The target was the chaperone modulator CbpM from Gammaproteobacteria.

Target sequence: MADEFEVTFTVTEFCRYVGISHDELQEIVGLGVVEPKKTQTTEWCFDHEALCVVRRATQLHRELDLDWSGIAVALTLMGNIEQLRDENQRLRRQLRRFLTDRPAS

Starting nanobody, numbered sequentially along the chain: QVQLQESGGGLVQAGSSLRLACAATGSIFRLIMMGWYRQAPGKQRGMVAIINEDGIPLYADSVKGRFTISRDNAKNTVYLQMNSLKPEDTATYYCHAAVYEDDGGLVGDYDYWGQGTQVTVSS

Predicted complex (target, then binder):
């Protein structure tokens, strides 16, 4: 019951699915792209969210021919862009309400 | 611009099998991943099985050895063979697809979901 909320994968399963080597995974973790979880045996495991992040990283690696350091920077910048777009939309909605509700005083 | 059509759900007895299918149609540039998620009443939607473009699957532990996902890239269709069904497999099963689209923006995936198909396993 409680374990139904957390699907985790071993290093072997994870690497096979996303198509990276163990050395590449160590580099990606070292760059902070994903954070592994520890089991009771101190081995790494990864959850579904980590899978989604590295799937995106691997796609960019193939499509843009960037090294993993470049991919880490790209993912950070893409996240910043999303944050700025969301904030811009929020501010534009706020300004639109201000301009349409502003009394003619 | 992508539609997912699910089929194969139903009411079955414990120990039985079902085969779900999900066909993706529409303006599909590149189908990166397809998969099945399920949601029982009062629970969050959880992954059941996913399969990437290269045909490599991943399974939730609760279904390993009982469920098999497969993919027909020519038909943009994913299948879920569900064997040895248990009452705890009762849920609405949703098809999911991650599609890479050329929309003139930054590289990214678009996620599409099916309407869900009910699977009910009685004891």
């Amino acid at each position: 019951m409680a374990d139904e909320f957390e699907v985790t994968f071993t290093v072997t399963e994870f690497c096979r699915y996303v198509g990276i080597s163990h050395d590449e995974l160590q580099e990606i973790v070292g760059l902070g792209v994903v954070e592994p979880k520890k089991t009771q045996t101190t081995e790494w495991c990864f959850d579904h969210e980590a899978l989604c992040v590295v799937r995106r990283a691997t796609q960019l690696h193939r499509e843009l021919d960037l090294d993993w350091s470049g991919i880490a920077v790209a993912l950070t910048l893409m996240g910043n862009i999303e944050q700025l777009r969301d904030e811009n939309q929020r501010l534009r909605r706020q300004l639109r309400r201000f301009l349409t509700d502003r009394p003619a005083s | 611009q992508v539609q997912l059509q699910e089929s194969g759900g139903g009411l079955v007895q414990a120990g039985s099998s079902l085969r779900l299918a999900c066909a993706a149609t529409g303006s599909i540039f590149r189908l990166i991943m397809m998969g099945w998620y399920r949601q029982a009443p009062g629970k969050q939607r959880g992954m059941v099985a996913i399969i990437n473009e290269d045909g490599i699957p991943l399974y939730a532990d609760s279904v390993k050895g009982r469920f098999t996902i497969s993919r027909d890239n020519a038909k943009n269709t994913v299948y879920l063979q569900m064997n040895s069904l248990k009452p705890e497999d009762t849920a609405t099963y949703y098809c999911h697809a991650a599609v890479y689209e050329d929309d003139g923006g930054l590289v990214g995936d678009y996620d599409y979901w099916g309407q869900g198909t009910q699977v009910t396993v009685s004891s």

All structures and outcomes described here are unverified predictions from a structural model, not measurements.

## Mutant 1

The binder received I51->S and P57->Q in CDR2 and D109->N in CDR3. I51 had grazed target Y17, P57 had grazed target R16 and Y17, and D109 had formed a salt bridge with target R55. Modeling suggested that, upon these changes, the binder lost affinity. No reliable pose emerged to explain why. The starting design remained the parent sequence, the best so far and the reference for each mutant.

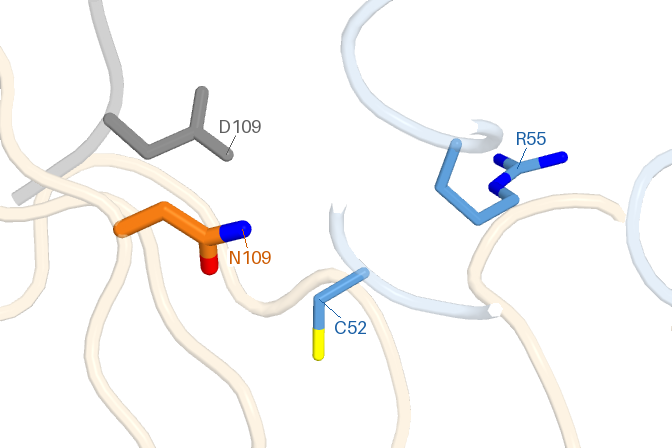
D109->N near target C52 and R55, with the old side chain gray, the new one orange and target residues blue. Only one of the repeated predictions is pictured each time, with dashes for its possible hydrogen bonds; only those that persist from model to model count as bonds in the text.

## Mutant 2

I50->F, P57->M and L58->W altered CDR2, where I50 lay against target Y17 and L58 against target F9, E13, Y17 and L51. The changes rendered the binder less potent in the model and were discarded. The pose was uncertain, but the larger rings may have crowded this largely hydrophobic patch.

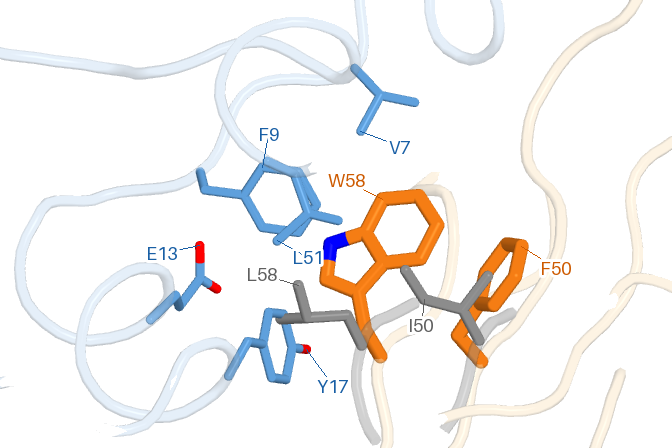
L58->W and I50->F near target F9, Y17 and L51.

## Mutant 3

I32->N (CDR1) and L106->I (CDR3) replaced residues that brushed target R55 and Q59, and target M78, respectively. With both engineered in, the target was predicted to find the binder a looser partner. No dependable pose was available to explain this, and the parent sequence stood.

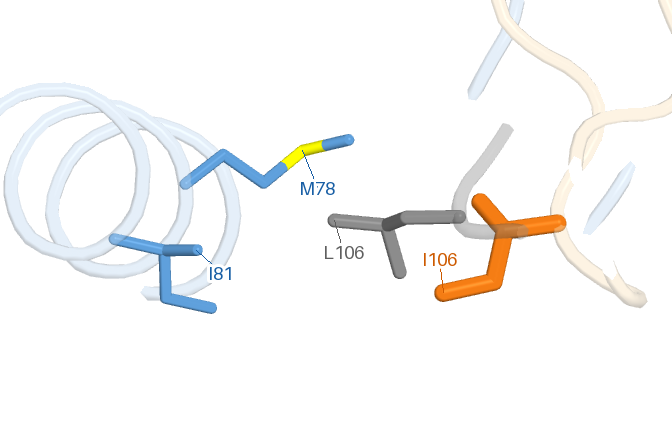
L106->I near target M78 and I81.

## Mutant 4

L106->I was paired with M33->E in CDR1, where methionine had only skimmed target Y17 and R55. Modeling suggested that the binder gained affinity, and this mutant became the parent sequence. E33 hydrogen-bonded to target Y17 and formed a salt bridge with target R55, while I106 made no stable contact. A carboxylate suits both partners and probably drove the gain, although it was not tested alone.

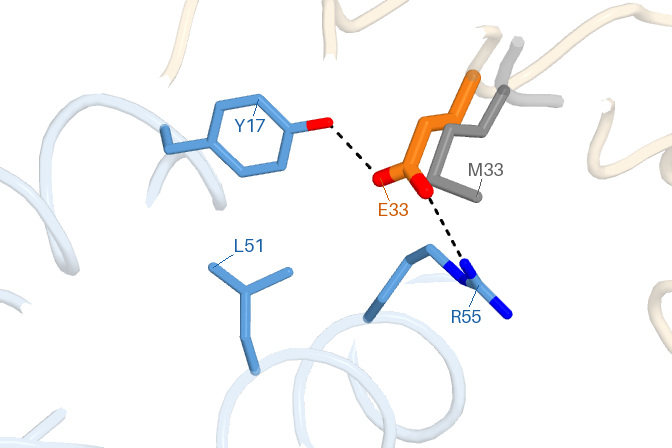
M33->E near target Y17, L51 and R55.

## Mutant 5

L58->D and D109->S replaced the leucine resting on target F9, Y17 and L51 and an aspartate paired with target R55. They rendered the binder far less potent in the model and were dropped. No credible pose was found; placing a charge against hydrophobic side chains was plausibly costly.

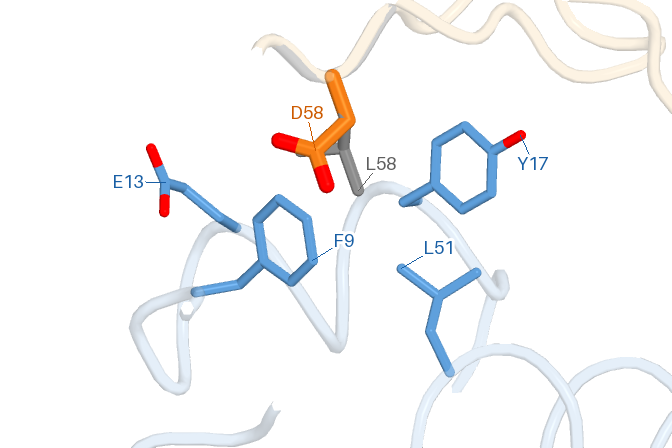
L58->D, laid onto the parent's pose, near target F9, Y17 and L51.

## Mutant 6

I32->N was combined with D103->Y and D109->L in CDR3. I32 had pressed against target R55 and Q59, D103 had no lasting contact, and D109 had paired with target R55. The target was expected to find this mutant a looser partner, so it was set aside. N32 hydrogen-bonded to target R55, Y103 grazed target R85, and L109 only brushed target C52 and R55. These gains apparently did not offset the lost contacts.

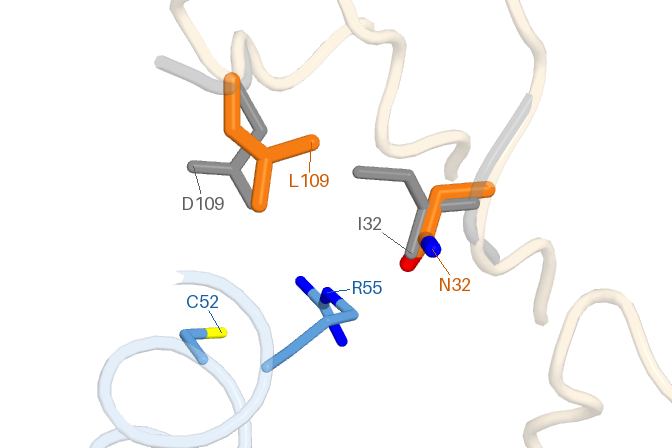
D109->L and I32->N near target C52 and R55, with the old binder laid onto the new pose.

## Mutant 7

Y100->V, V107->G and D109->L all fell in CDR3, whose old residues contacted target Q59 and E63, L60, and R55, respectively. Modeling suggested that the binder gained affinity, and all three were carried forward. V100 still met target Q59, the G107 backbone hydrogen-bonded to target R56 and E63, and L109 lay against target R56. Binder I106 reached target L64, although binder R30 lost its salt bridge to target E63. Smaller residues may have let the loop settle closer to the helix.

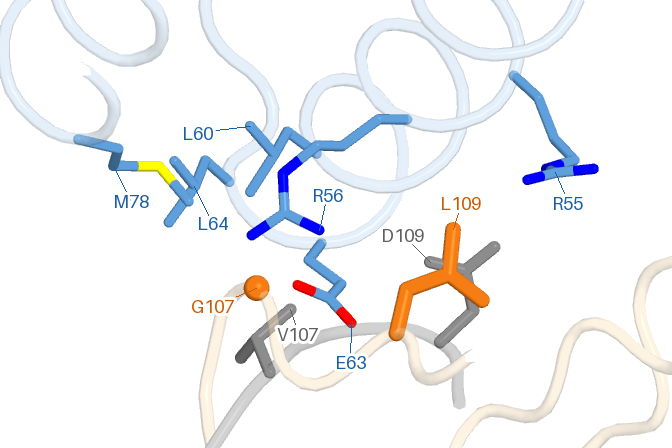
V107->G and D109->L near target R55, R56, L60 and E63.

## Mutant 8

R30->W (CDR1) was tested with E53->L and Y59->V (CDR2). R30 had hydrogen-bonded to target Q59 beside the like-charged target R62, E53 had formed a salt bridge with that arginine, and Y59 had grazed target F9. The changes rendered the binder less potent in the model and were rejected. W30 only skimmed target Q59, and the other two lacked stable contacts, suggesting that the lost polar interactions mattered.

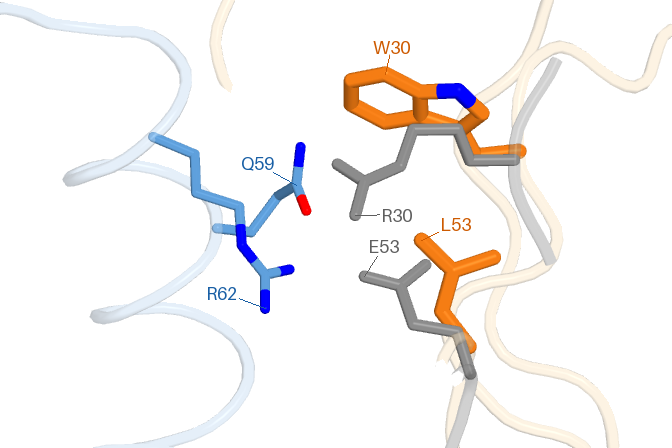
R30->W and E53->L near target Q59 and R62.

## Mutant 9

I32->N, I51->T and G108->L affected one residue in each CDR. I32 had rested on target R55, I51 had brushed target Y17, and G108 had no persistent contact. The target was predicted to find this mutant a tighter partner, making it the parent sequence. N32 and T51 kept the old contacts, and L108 grazed target L60. The G107 backbone switched from target R56 to Q59, while binder I106 and L109 added packing against target E63 and R55, respectively. The benefit may therefore have come indirectly, through the seating of CDR3.

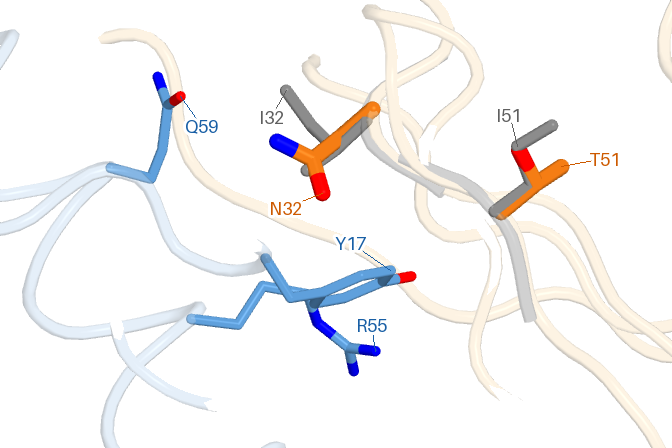
I32->N and I51->T near target Y17, R55 and Q59.

## Mutant 10

N32->M and N52->Y replaced asparagines that lay against target R55 and, in CDR2, hydrogen-bonded to the backbone of target Y17. Modeling suggested a large loss of affinity, and neither was kept. The pose was unresolved, but tyrosine was probably too long to preserve that hydrogen bond.

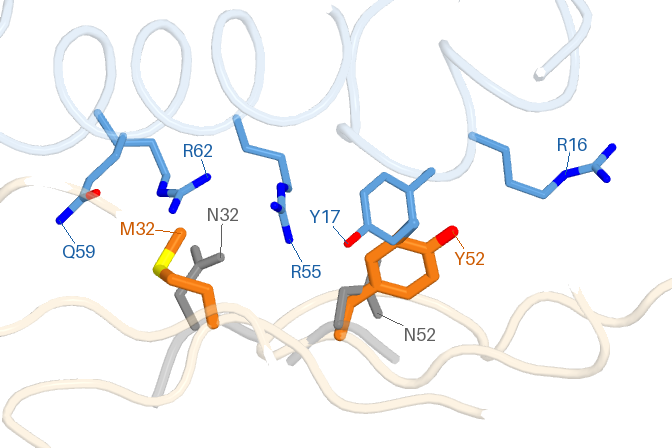
N52->Y and N32->M near target R16, Y17 and R55.

## Mutant 11

E33->D, G107->V and L109->D altered residues engaging target Y17 and R55, Q59 and E63, and R55, R56 and Q59, respectively. They rendered the binder less potent in the model and were discarded. D33 preserved the glutamate's interactions and D109 formed a salt bridge with target R56, but V107 lost the backbone hydrogen bonds, and binder R30 and V100 left target Q59. New charge pairs apparently could not replace the close fit of CDR3.

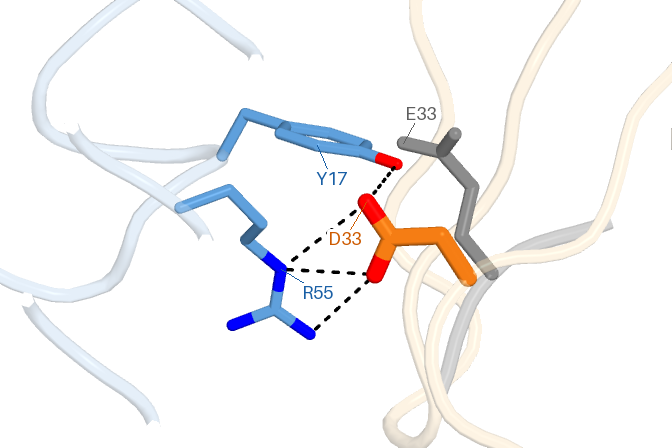
E33->D near target Y17 and R55.

## Mutant 12

N32->I and T51->I restored the original residues beside target R55 and Y17, while G107->L replaced the glycine bonded to target Q59 and E63. The target was expected to find this mutant a looser partner, and the parent sequence stayed. The isoleucines kept the same contacts. L107 leaned on target E63 without backbone hydrogen bonds, and binder I106 lost target E63 and L64. As with valine, a side chain at 107 probably held the loop away.

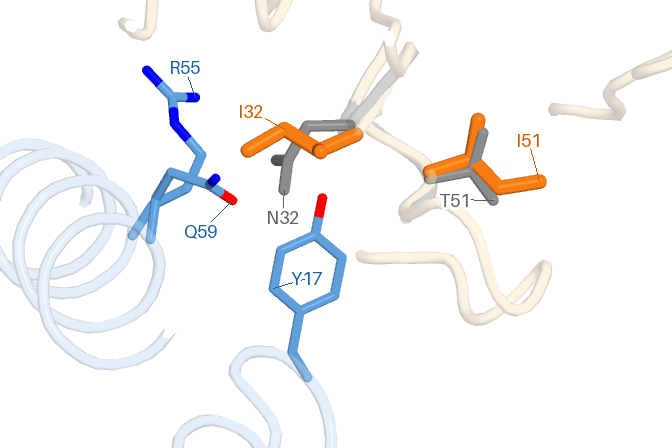
N32->I and T51->I near target Y17, R55 and Q59.

## Mutant 13

G105->V, I106->V and D111->P modified CDR3. G105 had grazed target E63, I106 had covered target E63 and L64, and D111 had formed a salt bridge with target R55. Modeling suggested a sharp drop in affinity, and the mutant was abandoned. Of these contacts, only that between V106 and target L64 survived, and binder G107 lost both hydrogen bonds. Stiffening the loop while removing the salt bridge may have unseated it.

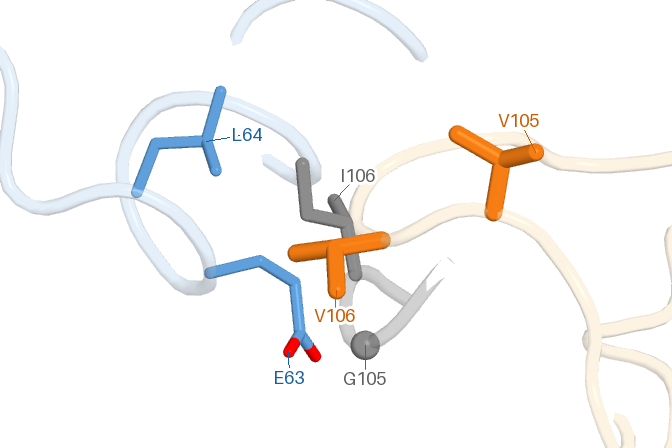
I106->V and G105->V near target E63 and L64.

## Mutant 14

N32->R, I106->P and D111->S replaced two partners of target R55 and the isoleucine against target E63 and L64. They rendered the binder less potent in the model and were not retained. R32 hydrogen-bonded to target T58, Q59 and the R55 backbone, but approached the positive target R62. P106 kept only target L64, and S111 made no stable contact. Repulsion and the missing salt bridge likely outweighed the new bonds.

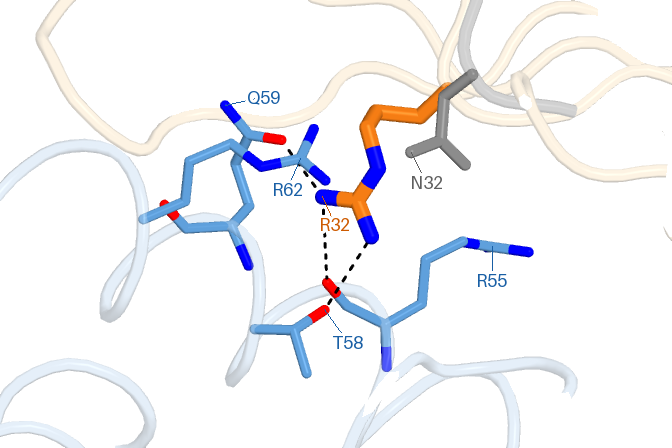
N32->R near target R55, T58, Q59 and R62.

## Mutant 15

I50->L, T51->F and N52->Y changed three consecutive CDR2 residues, all touching target Y17. The target was predicted to find this mutant a much looser partner, so it was dropped. No trustworthy pose emerged. The shared N52->Y in mutants 10 and 15 cast suspicion on tyrosine, without isolating it.

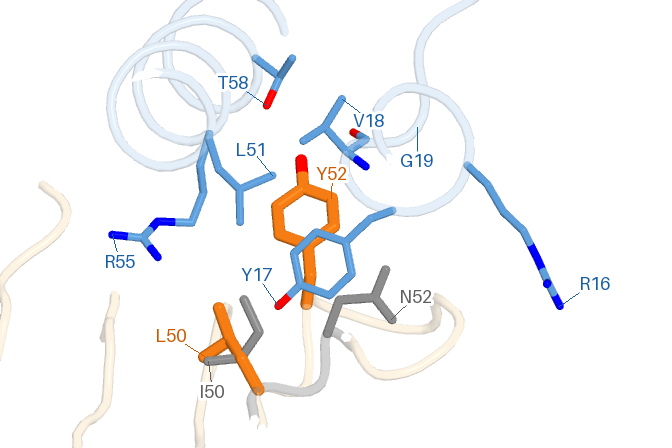
N52->Y and I50->L, laid onto the parent's pose, near target R16, Y17 and L51.

## Mutant 16

I56->Y (CDR2), V100->N and L109->D replaced residues resting on target R16 and Y17, Q59, and R55, R56 and Q59, respectively. Modeling suggested that the binder lost much affinity, and the parent sequence was kept. Y56 maintained its contacts, N100 disengaged, and D109 traded packing for a salt bridge to target R55 and a hydrogen bond to target Q59. Nonpolar side chains seemingly served this CDR3 arrangement better.

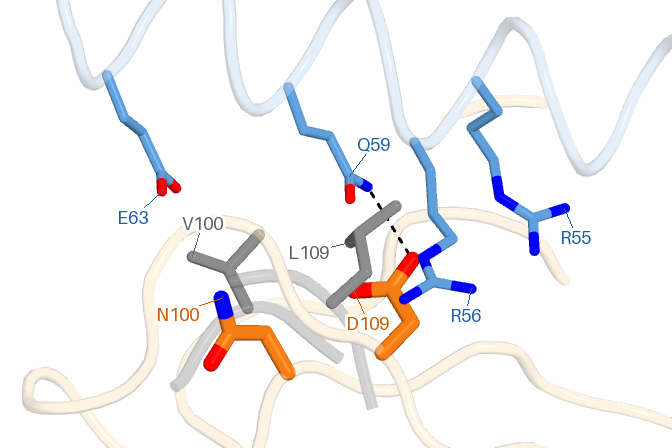
L109->D and V100->N near target R55, R56 and Q59.

## Mutant 17

N32->Q, L58->F and L109->F enlarged residues contacting target R55; F9, Y17 and L51; and R55, R56 and Q59, respectively. They rendered the binder far less potent in the model and were rejected. Q32 hydrogen-bonded to target Q59, F58 exchanged target L51 for V7 and E13, and F109 exchanged target R55 for L60. Binder framework M47 lost target F9 and H48, and binder I56 lost target R16, suggesting that the bulk displaced neighboring residues.

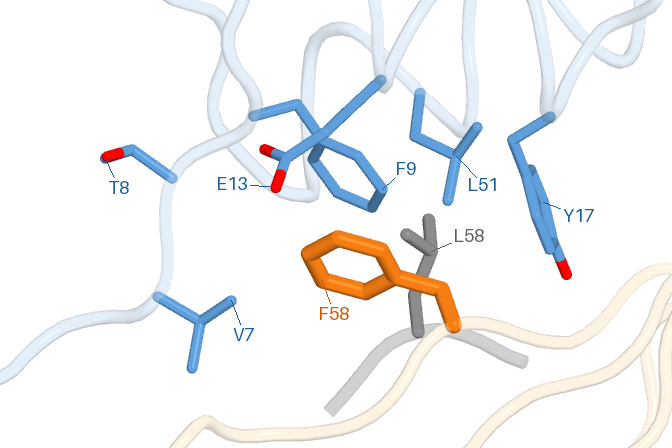
L58->F near target V7, F9, E13, Y17 and L51.

## What the predictions favored

Mutant 9 was the best design, predicted to bind far more strongly than the start, with a confidently modeled interface. It carried I32->N, M33->E, I51->T, Y100->V, L106->I, V107->G, G108->L and D109->L.

Final sequence: QVQLQESGGGLVQAGSSLRLACAATGSIFRLNEMGWYRQAPGKQRGMVAITNEDGIPLYADSVKGRFTISRDNAKNTVYLQMNSLKPEDTATYYCHAAVVEDDGGIGLLYDYWGQGTQVTVSS

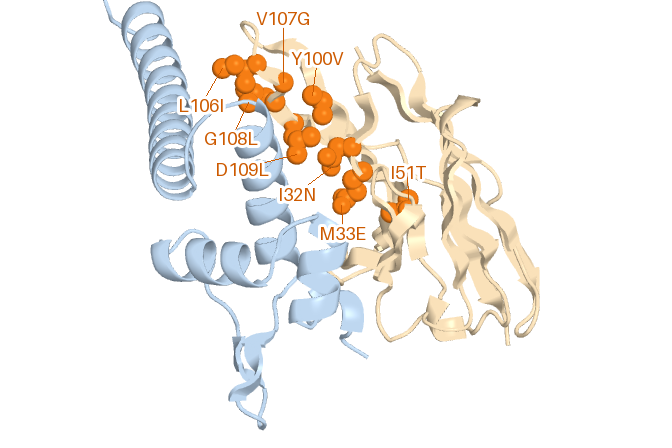
The final complex, with the target pale blue, the binder pale orange and changed side chains as orange spheres.

Around target F9, Y17 and L51, the predictions favored moderately sized aliphatic binder residues (I50, I56, L58), with N52 bonded to the target Y17 backbone. They favored acidic partners for target R55 (E33, D111) and R62 (E53). Along target R55 to L64, they favored nonpolar V100, I106 and L109, with glycine at binder position 107 allowing backbone hydrogen bonds. Binder framework Y37 and M47 covered target H48, while R38 and K64 paired with target E4 and E13.

Since changes were always combined, individual preferences remained inferences. The predictions argued against aromatic bulk at binder positions 50, 52 and 58, charge at 58, valine or leucine at 107, removing D111, and restoring aspartate at 109 once CDR3 had been remodeled.